The manganese transport regulator presents an awkward surface to a binder. The site is largely helical and polar, with many carboxylates, a few arginines among them and only scattered nonpolar side chains. Covering such groups strips away their water, a cost that the binder's own contacts must repay.

Target sequence: MNEKEQYLKTIYDLTSSGEETTTTKQVSENLNVSNASASEAVQKLEEDKLVCRVPYKGFTLSPPGKKLGKELREKNQKLEKLFRKAEVEDPEEEAERVENHISSEVVEKLLSKLD

Starting nanobody (VHH) sequence: QVQLVESGGALVQPGGSLRLSCAASGFTVRGAYMRWYRQAPGKEREWVAGIDSLGGYTKYEDSVKGRFTISRDDARNTVYLQMNSLKPEDTAVYYCARVFRGVSQPPTIYWGQGTQVTVSS

All structures and effects on binding here are computed predictions rather than measurements. Residues are numbered sequentially along each chain, without an antibody numbering scheme. Each variant is made from the parent, the best design so far, and compared with it.

## Variant 1: G31F

The interaction made by the G31F variant loses predicted strength against the parent. In the binder's CDR1, Gly31 makes a backbone hydrogen bond to target Asn30. With phenylalanine, the complex cannot be modelled reliably, perhaps because a rigid aromatic ring fits poorly there. The starting design remains the parent.

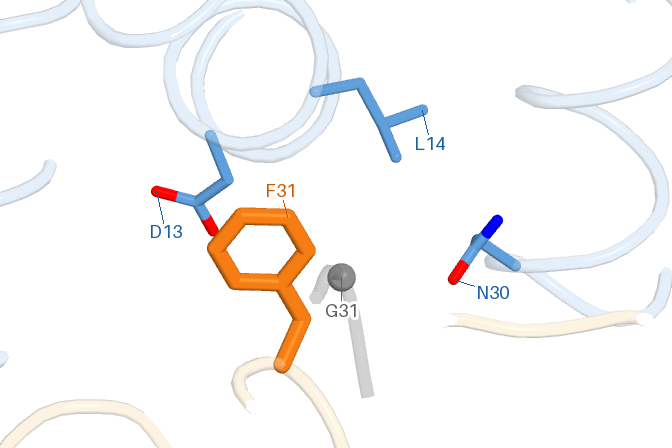
G31F, with the old residue in gray, the new side chain in orange and target Asp13, Leu14 and Asn30 in blue. Dashes in these pictures mark polar contacts in a single prediction; only those that persist from model to model count as bonds in the text.

## Variant 2: G102H

In the G102H variant, predicted recognition of the target is poorer than in the parent. The backbone of CDR3 Gly102 hydrogen-bonds to target Gln6, whereas the histidine variant finds no dependable placement. An added side chain may obstruct that close approach or reshape the loop. Glycine stays.

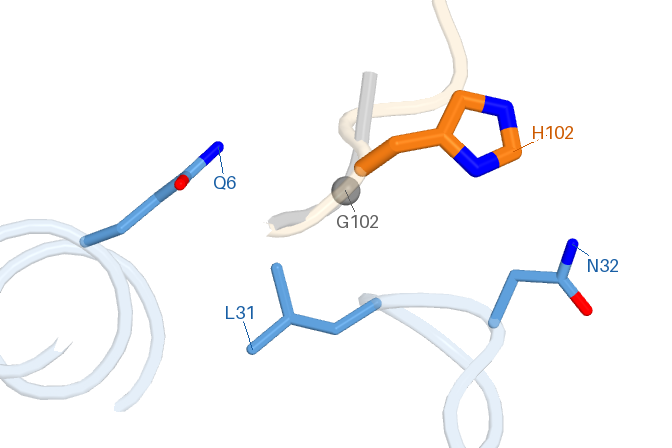
G102H with target Gln6, Leu31 and Asn32.

## Variant 3: R30K/A32Y

The takeaway for R30K/A32Y is that predicted binding deteriorates sharply. Binder Arg30 forms a salt bridge with target Glu20 and hydrogen-bonds to target Ser16 and the Leu14 backbone, while binder Ala32 only grazes target Asn30. The variant has no well-defined binding mode. Lysine lacks arginine's spread of hydrogen-bond donors and tyrosine adds bulk, so either could be responsible. Neither is kept.

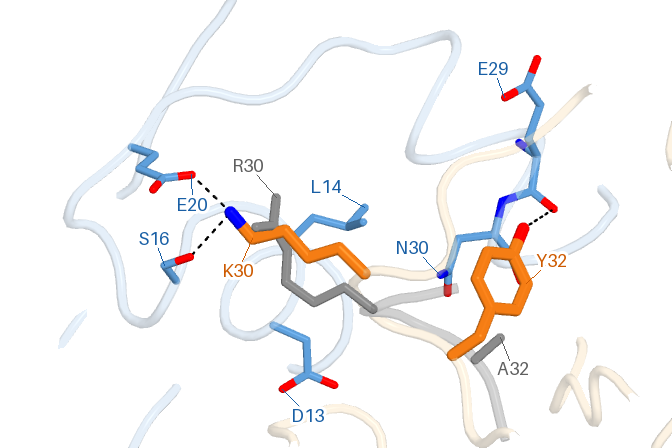
R30K/A32Y with target Leu14, Ser16, Glu20 and Asn30.

## Variant 4: R30Y

The computed binding outcome for R30Y, relative to the parent, is a large loss. Changing binder Arg30 alone is enough to leave the docking uncertain. Tyrosine cannot form the salt bridge to target Glu20, and probably cannot reproduce the neighbouring hydrogen bonds either. Arginine is retained.

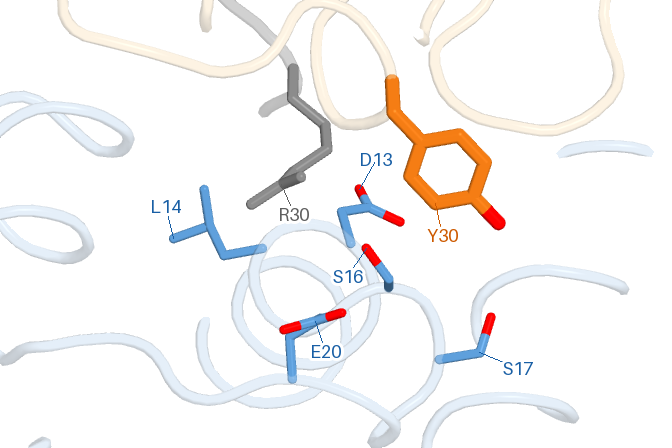
R30Y with target Leu14, Ser16 and Glu20.

## Variant 5: Y33R

Y33R is expected to improve binding greatly. In CDR1, Tyr33 hydrogen-bonds to target Glu80 and rests against Glu92. Arginine instead lies along target Glu92 and Glu96 and forms salt bridges with Glu93 and Glu96. Binder Arg35 also gains a salt bridge to target Glu92, and binder Pro107 meets target Glu93.

A long, positive side chain appears to suit this acidic cluster, enough to outweigh a new close approach between binder Arg101 and target Arg97. This variant becomes the parent.

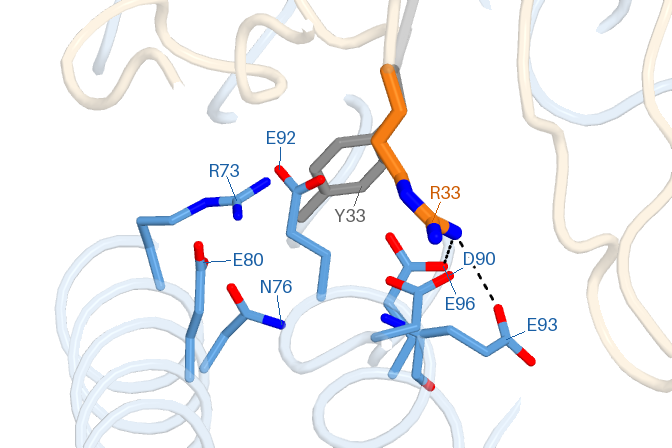
Y33R with target Glu80, Glu92, Glu93 and Glu96.

## Variant 6: Y110G

The binder receives Y110G, and the predicted outcome is a steep decline in binding. CDR3 Tyr110 only brushes target Asn32, and glycine makes no lasting contact. Binder Arg30 also loses its hydrogen bond to the target Leu14 backbone. The direct contact seems too slight to explain the drop, so the ring may help support CDR3. Tyrosine stays.

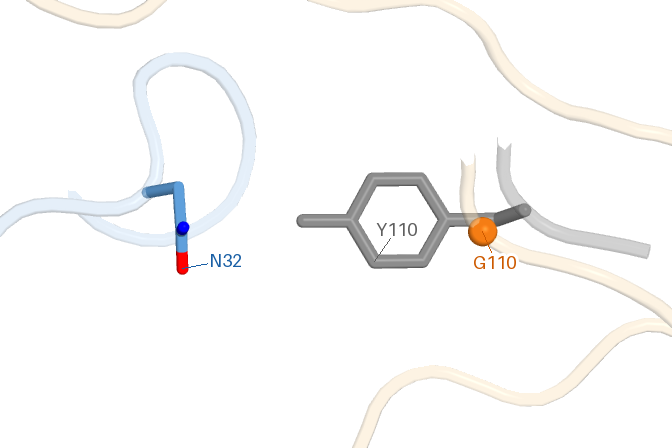
Y110G with target Asn32.

## Variant 7: F27V

The interaction made by the F27V variant loses much of the parent's predicted strength. Binder Phe27 skims target Glu29 and Asn30, while valine packs against Asn30. Other contacts appear, including a backbone hydrogen bond from binder Gly26 to target Asn30, but binder Arg30 loses its bond to the target Leu14 backbone. These changes do not readily explain so large a loss; phenylalanine may help shape CDR1. The parent is unchanged.

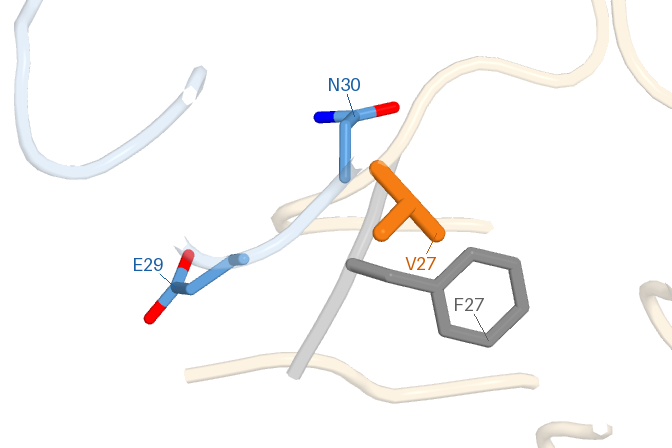
F27V with target Glu29 and Asn30.

## Variant 8: L54H

In the L54H variant, predicted recognition of the target improves over the parent. CDR2 Leu54 sits against target Asp13 and Arg73. Histidine keeps those contacts, reaches target Tyr12 and hydrogen-bonds to target Ser17. Binder Asp52 gains a salt bridge with target Arg73, although target Arg84 loses its packing with binder Tyr57 and now lies near the like-charged binder Lys59.

Fuller coverage of this partly polar patch plausibly accounts for the gain. L54H is carried forward alongside Y33R.

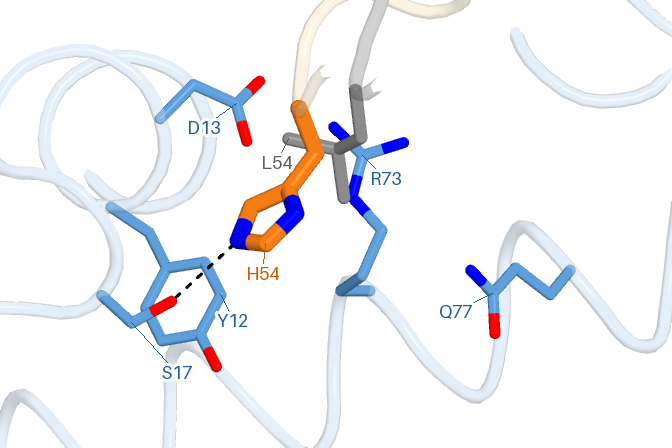
L54H with target Tyr12, Asp13, Ser17 and Arg73.

## Variant 9: H54I/Y57D

For H54I/Y57D, the takeaway is that predicted binding holds about steady. Isoleucine gives up the hydrogen bond to target Ser17 but still covers Tyr12, Asp13 and Arg73, and adds Ser16. Binder Tyr57 leans on target Glu80, whereas aspartate hardly reaches target Gln77. Binder Lys59 loses a salt bridge to target Glu92.

Broad packing at position 54 may matter more than the hydrogen bond, though the substitutions could be offsetting each other. The parent stays.

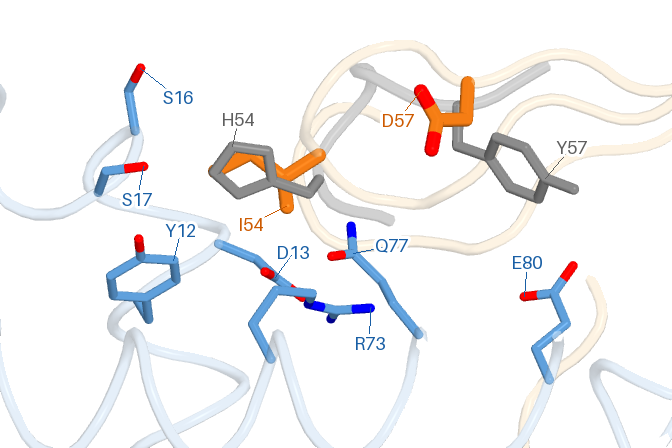
H54I/Y57D with target Tyr12, Ser17, Arg73, Gln77 and Glu80.

## Variant 10: D52S

With the parent as the point of comparison, the modelled binding outcome for D52S is a loss. Binder Asp52 pairs with target Arg73, while serine makes only glancing contact with target Glu92. Binder Lys59 also loses a salt bridge to target Glu80. New contacts, including a hydrogen bond from binder Tyr57 to target Arg84, apparently cannot replace these charge pairs. Aspartate is retained.

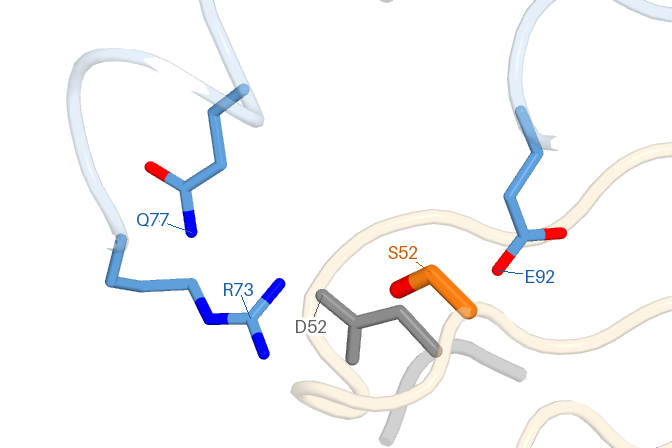
D52S with target Arg73, Gln77 and Glu92.

## Variant 11: F27Y/R33N

F27Y/R33N is expected to weaken binding severely. In the parent, binder Arg33 lies against target Glu92 and Glu96 and pairs with Glu93, while binder Phe27 scarcely meets the target. No trustworthy arrangement emerges for the variant. A short, neutral asparagine probably serves the acidic cluster poorly, but the added hydroxyl at position 27 may contribute too. Both substitutions are dropped.

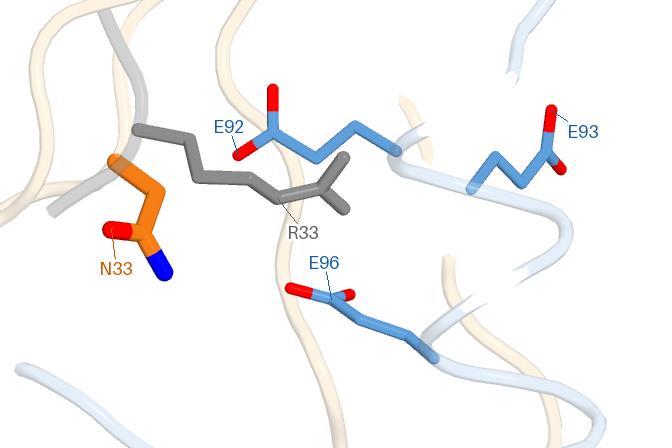
R33N with target Glu92, Glu93 and Glu96.

## Variant 12: G26F/G31I

The binder receives G26F/G31I, and the computed outcome is essentially no change in binding. Phenylalanine turns a faint contact with target Glu29 into packing. Isoleucine trades glycine's backbone hydrogen bond to target Asn30 for packing against Asp13, Leu14 and Asn30.

Binder Thr28 gains a hydrogen bond to target Asn30, while binder Arg30 shifts from the target Leu14 backbone to that of Asp13 and loses its Glu20 salt bridge. Gains and losses seem to cancel. Position 31 can thus accept a side chain, at least in this pairing, but the parent is kept.

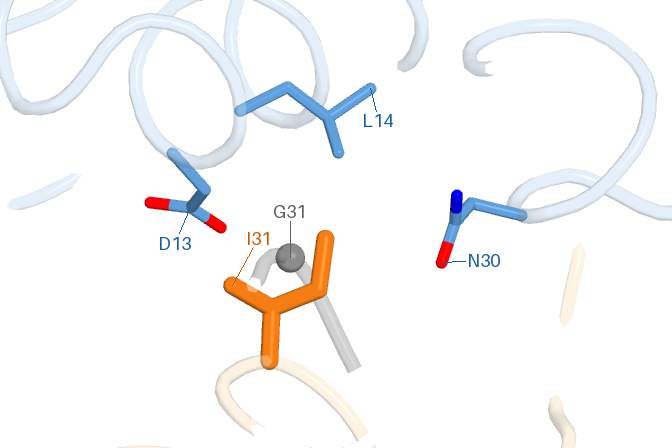
G31I with target Asp13, Leu14 and Asn30.

## Variant 13: V103T

The modelled interaction of the V103T variant loses strength against the parent. CDR3 Val103 rests on target Glu3, whereas threonine holds no consistent contact. The salt bridge between binder Asp52 and target Arg73 also disappears. Threonine has nearly valine's shape, with a hydroxyl replacing a methyl, which suggests that nonpolar character matters here. Valine stays.

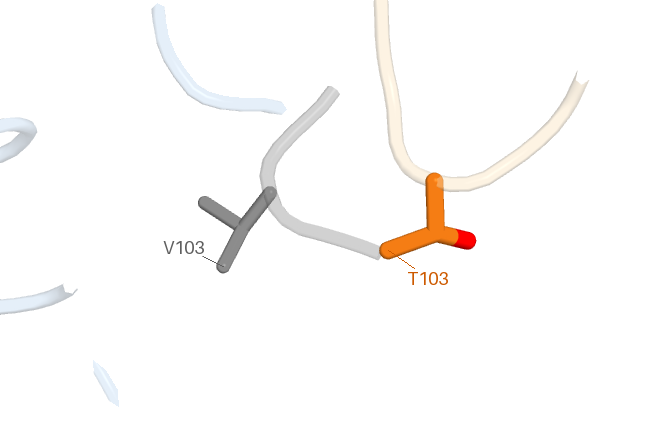
V103T, with the old binder laid onto the new pose.

## Variant 14: R98K

In the R98K variant, predicted recognition is far poorer than in the parent. CDR3 Arg98 hydrogen-bonds to the backbone of target Asn30, while lysine merely grazes target Glu29 and Asn30. Binder Asp52 and Lys59 also lose their salt bridges to target Arg73 and Glu80, respectively. Since the charge is preserved, arginine's reach and hydrogen-bond geometry are the likely requirement. The substitution is discarded.

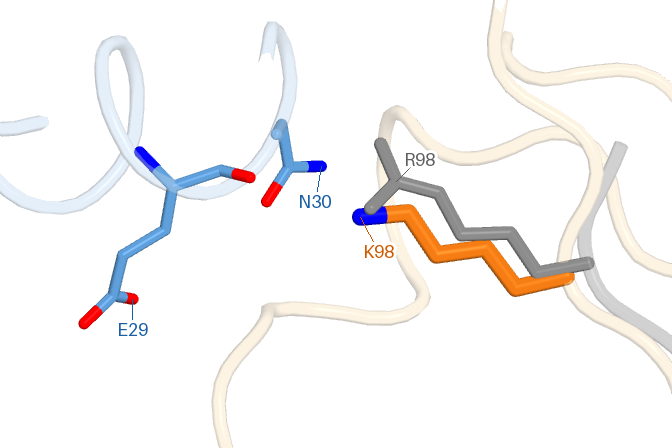
R98K with target Glu29 and Asn30.

## Variant 15: T28N/Y57N

The takeaway for T28N/Y57N is that predicted binding improves. Binder Thr28 packs against target Leu14 and makes a backbone hydrogen bond to target Asn30. Asparagine gives up the packing, keeps that bond and adds side-chain hydrogen bonds to target Glu29 and Asn30. The backbone of binder Arg30 now bonds to target Asn30 as well.

At binder position 57, packing against target Glu80 fades to light contact with Arg73 and Glu80. The richer CDR1 network is a plausible source of the gain, but neither substitution is tested alone. Both enter the parent.

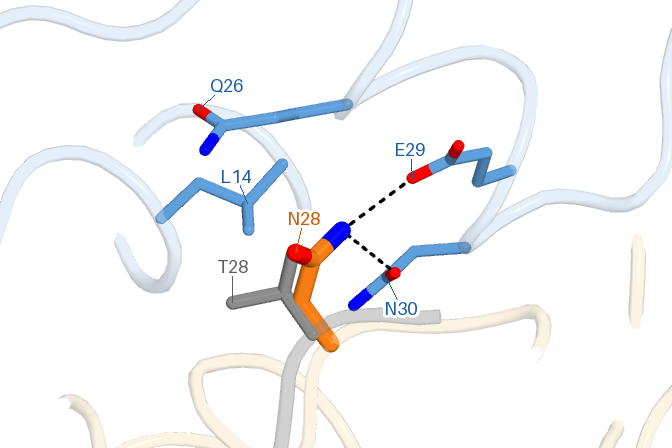
T28N with target Leu14, Gln26, Glu29 and Asn30.

## Variant 16: D52S

Against the updated parent, the predicted binding outcome for D52S is again a loss. Serine forfeits the salt bridge to target Arg73 and only brushes target Glu92. This time CDR3 also loosens, losing its backbone hydrogen bond to target Gln6 and its packing against target Glu3 and Tyr7. The missing salt bridge is common to both D52S variants, making it the likelier cause. The parent stands.

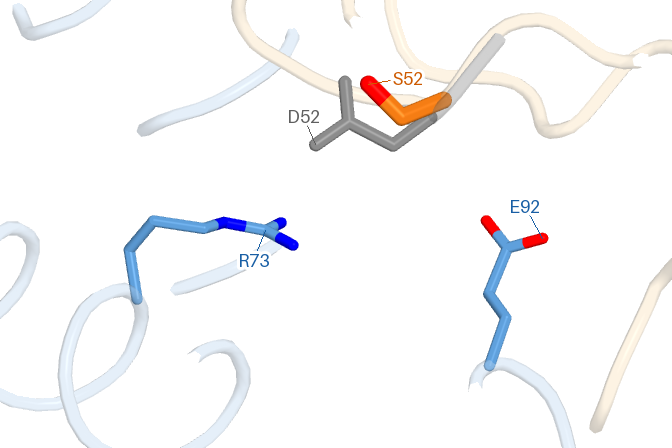
D52S with target Arg73 and Glu92.

## Variant 17: R33H/Q105T

R33H/Q105T is expected to weaken binding greatly. Histidine, shorter than arginine and mostly neutral, replaces the salt bridges to target Glu93 and Glu96 with a hydrogen bond to Glu96. Binder position 105 stays peripheral, shifting from target Asn32 to Arg97, and CDR3 loses contacts with target Gln6 and Tyr7. Losing the positive charge is a reasonable explanation, though Q105T may share the blame. Neither is carried forward.

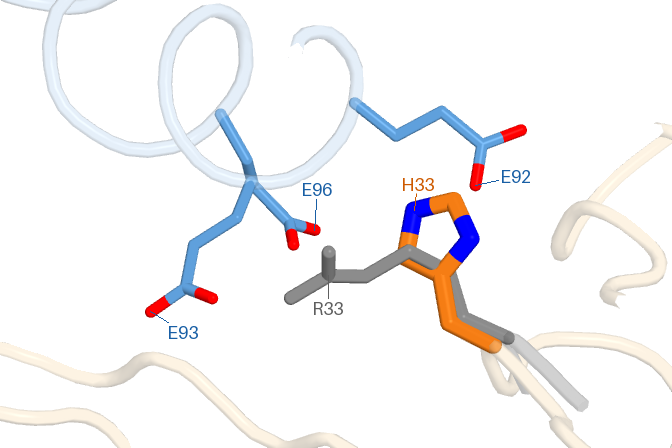
R33H with target Glu92, Glu93 and Glu96.

## The resulting design

The best design overall is variant 15, which carries T28N/Y33R/L54H/Y57N relative to the start. It is predicted to bind far better than the starting nanobody, and its interface is modelled with confidence.

Final sequence: QVQLVESGGALVQPGGSLRLSCAASGFNVRGARMRWYRQAPGKEREWVAGIDSHGGNTKYEDSVKGRFTISRDDARNTVYLQMNSLKPEDTAVYYCARVFRGVSQPPTIYWGQGTQVTVSS

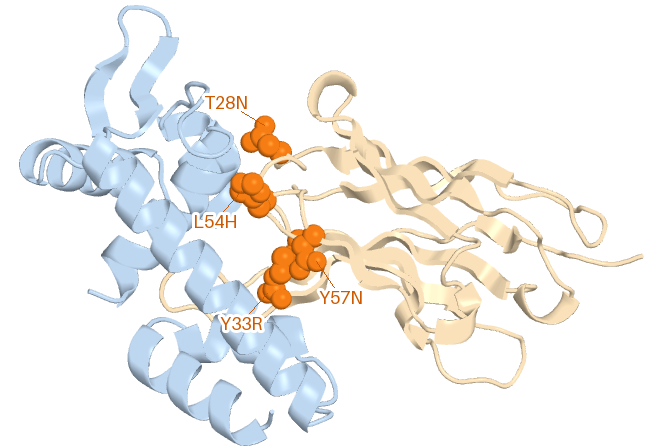
The whole final complex, with the target in pale blue, the binder in pale orange and side chains that differ from the start as orange spheres.

## What the target asks of a binder

The predictions favor charges matched to their local partners. Binder Arg33 and Arg35 together address the target's acidic cluster of Asp90, Glu92, Glu93 and Glu96. Binder Arg30 pairs with target Glu20, and binder Asp52 with target Arg73.

They also favor hydrogen bonds around target Asn30, supplied by binder Arg98 and Asn28, the latter tested only alongside Asn57. Binder position 54 appears to suit a side chain that covers target Tyr12 as well as Arg73, as histidine does. In CDR3, glycine at 102 and nonpolar valine at 103 are preferred against the target's first helix.

The changes to avoid, by these predictions, are removing the charge at binder positions 30, 33 or 52, replacing Arg98 with lysine, and placing an aromatic ring at 31 or 102. Binder Phe27 and Tyr110 are best kept as well: both hardly contact the target, yet shrinking either carries a large predicted cost.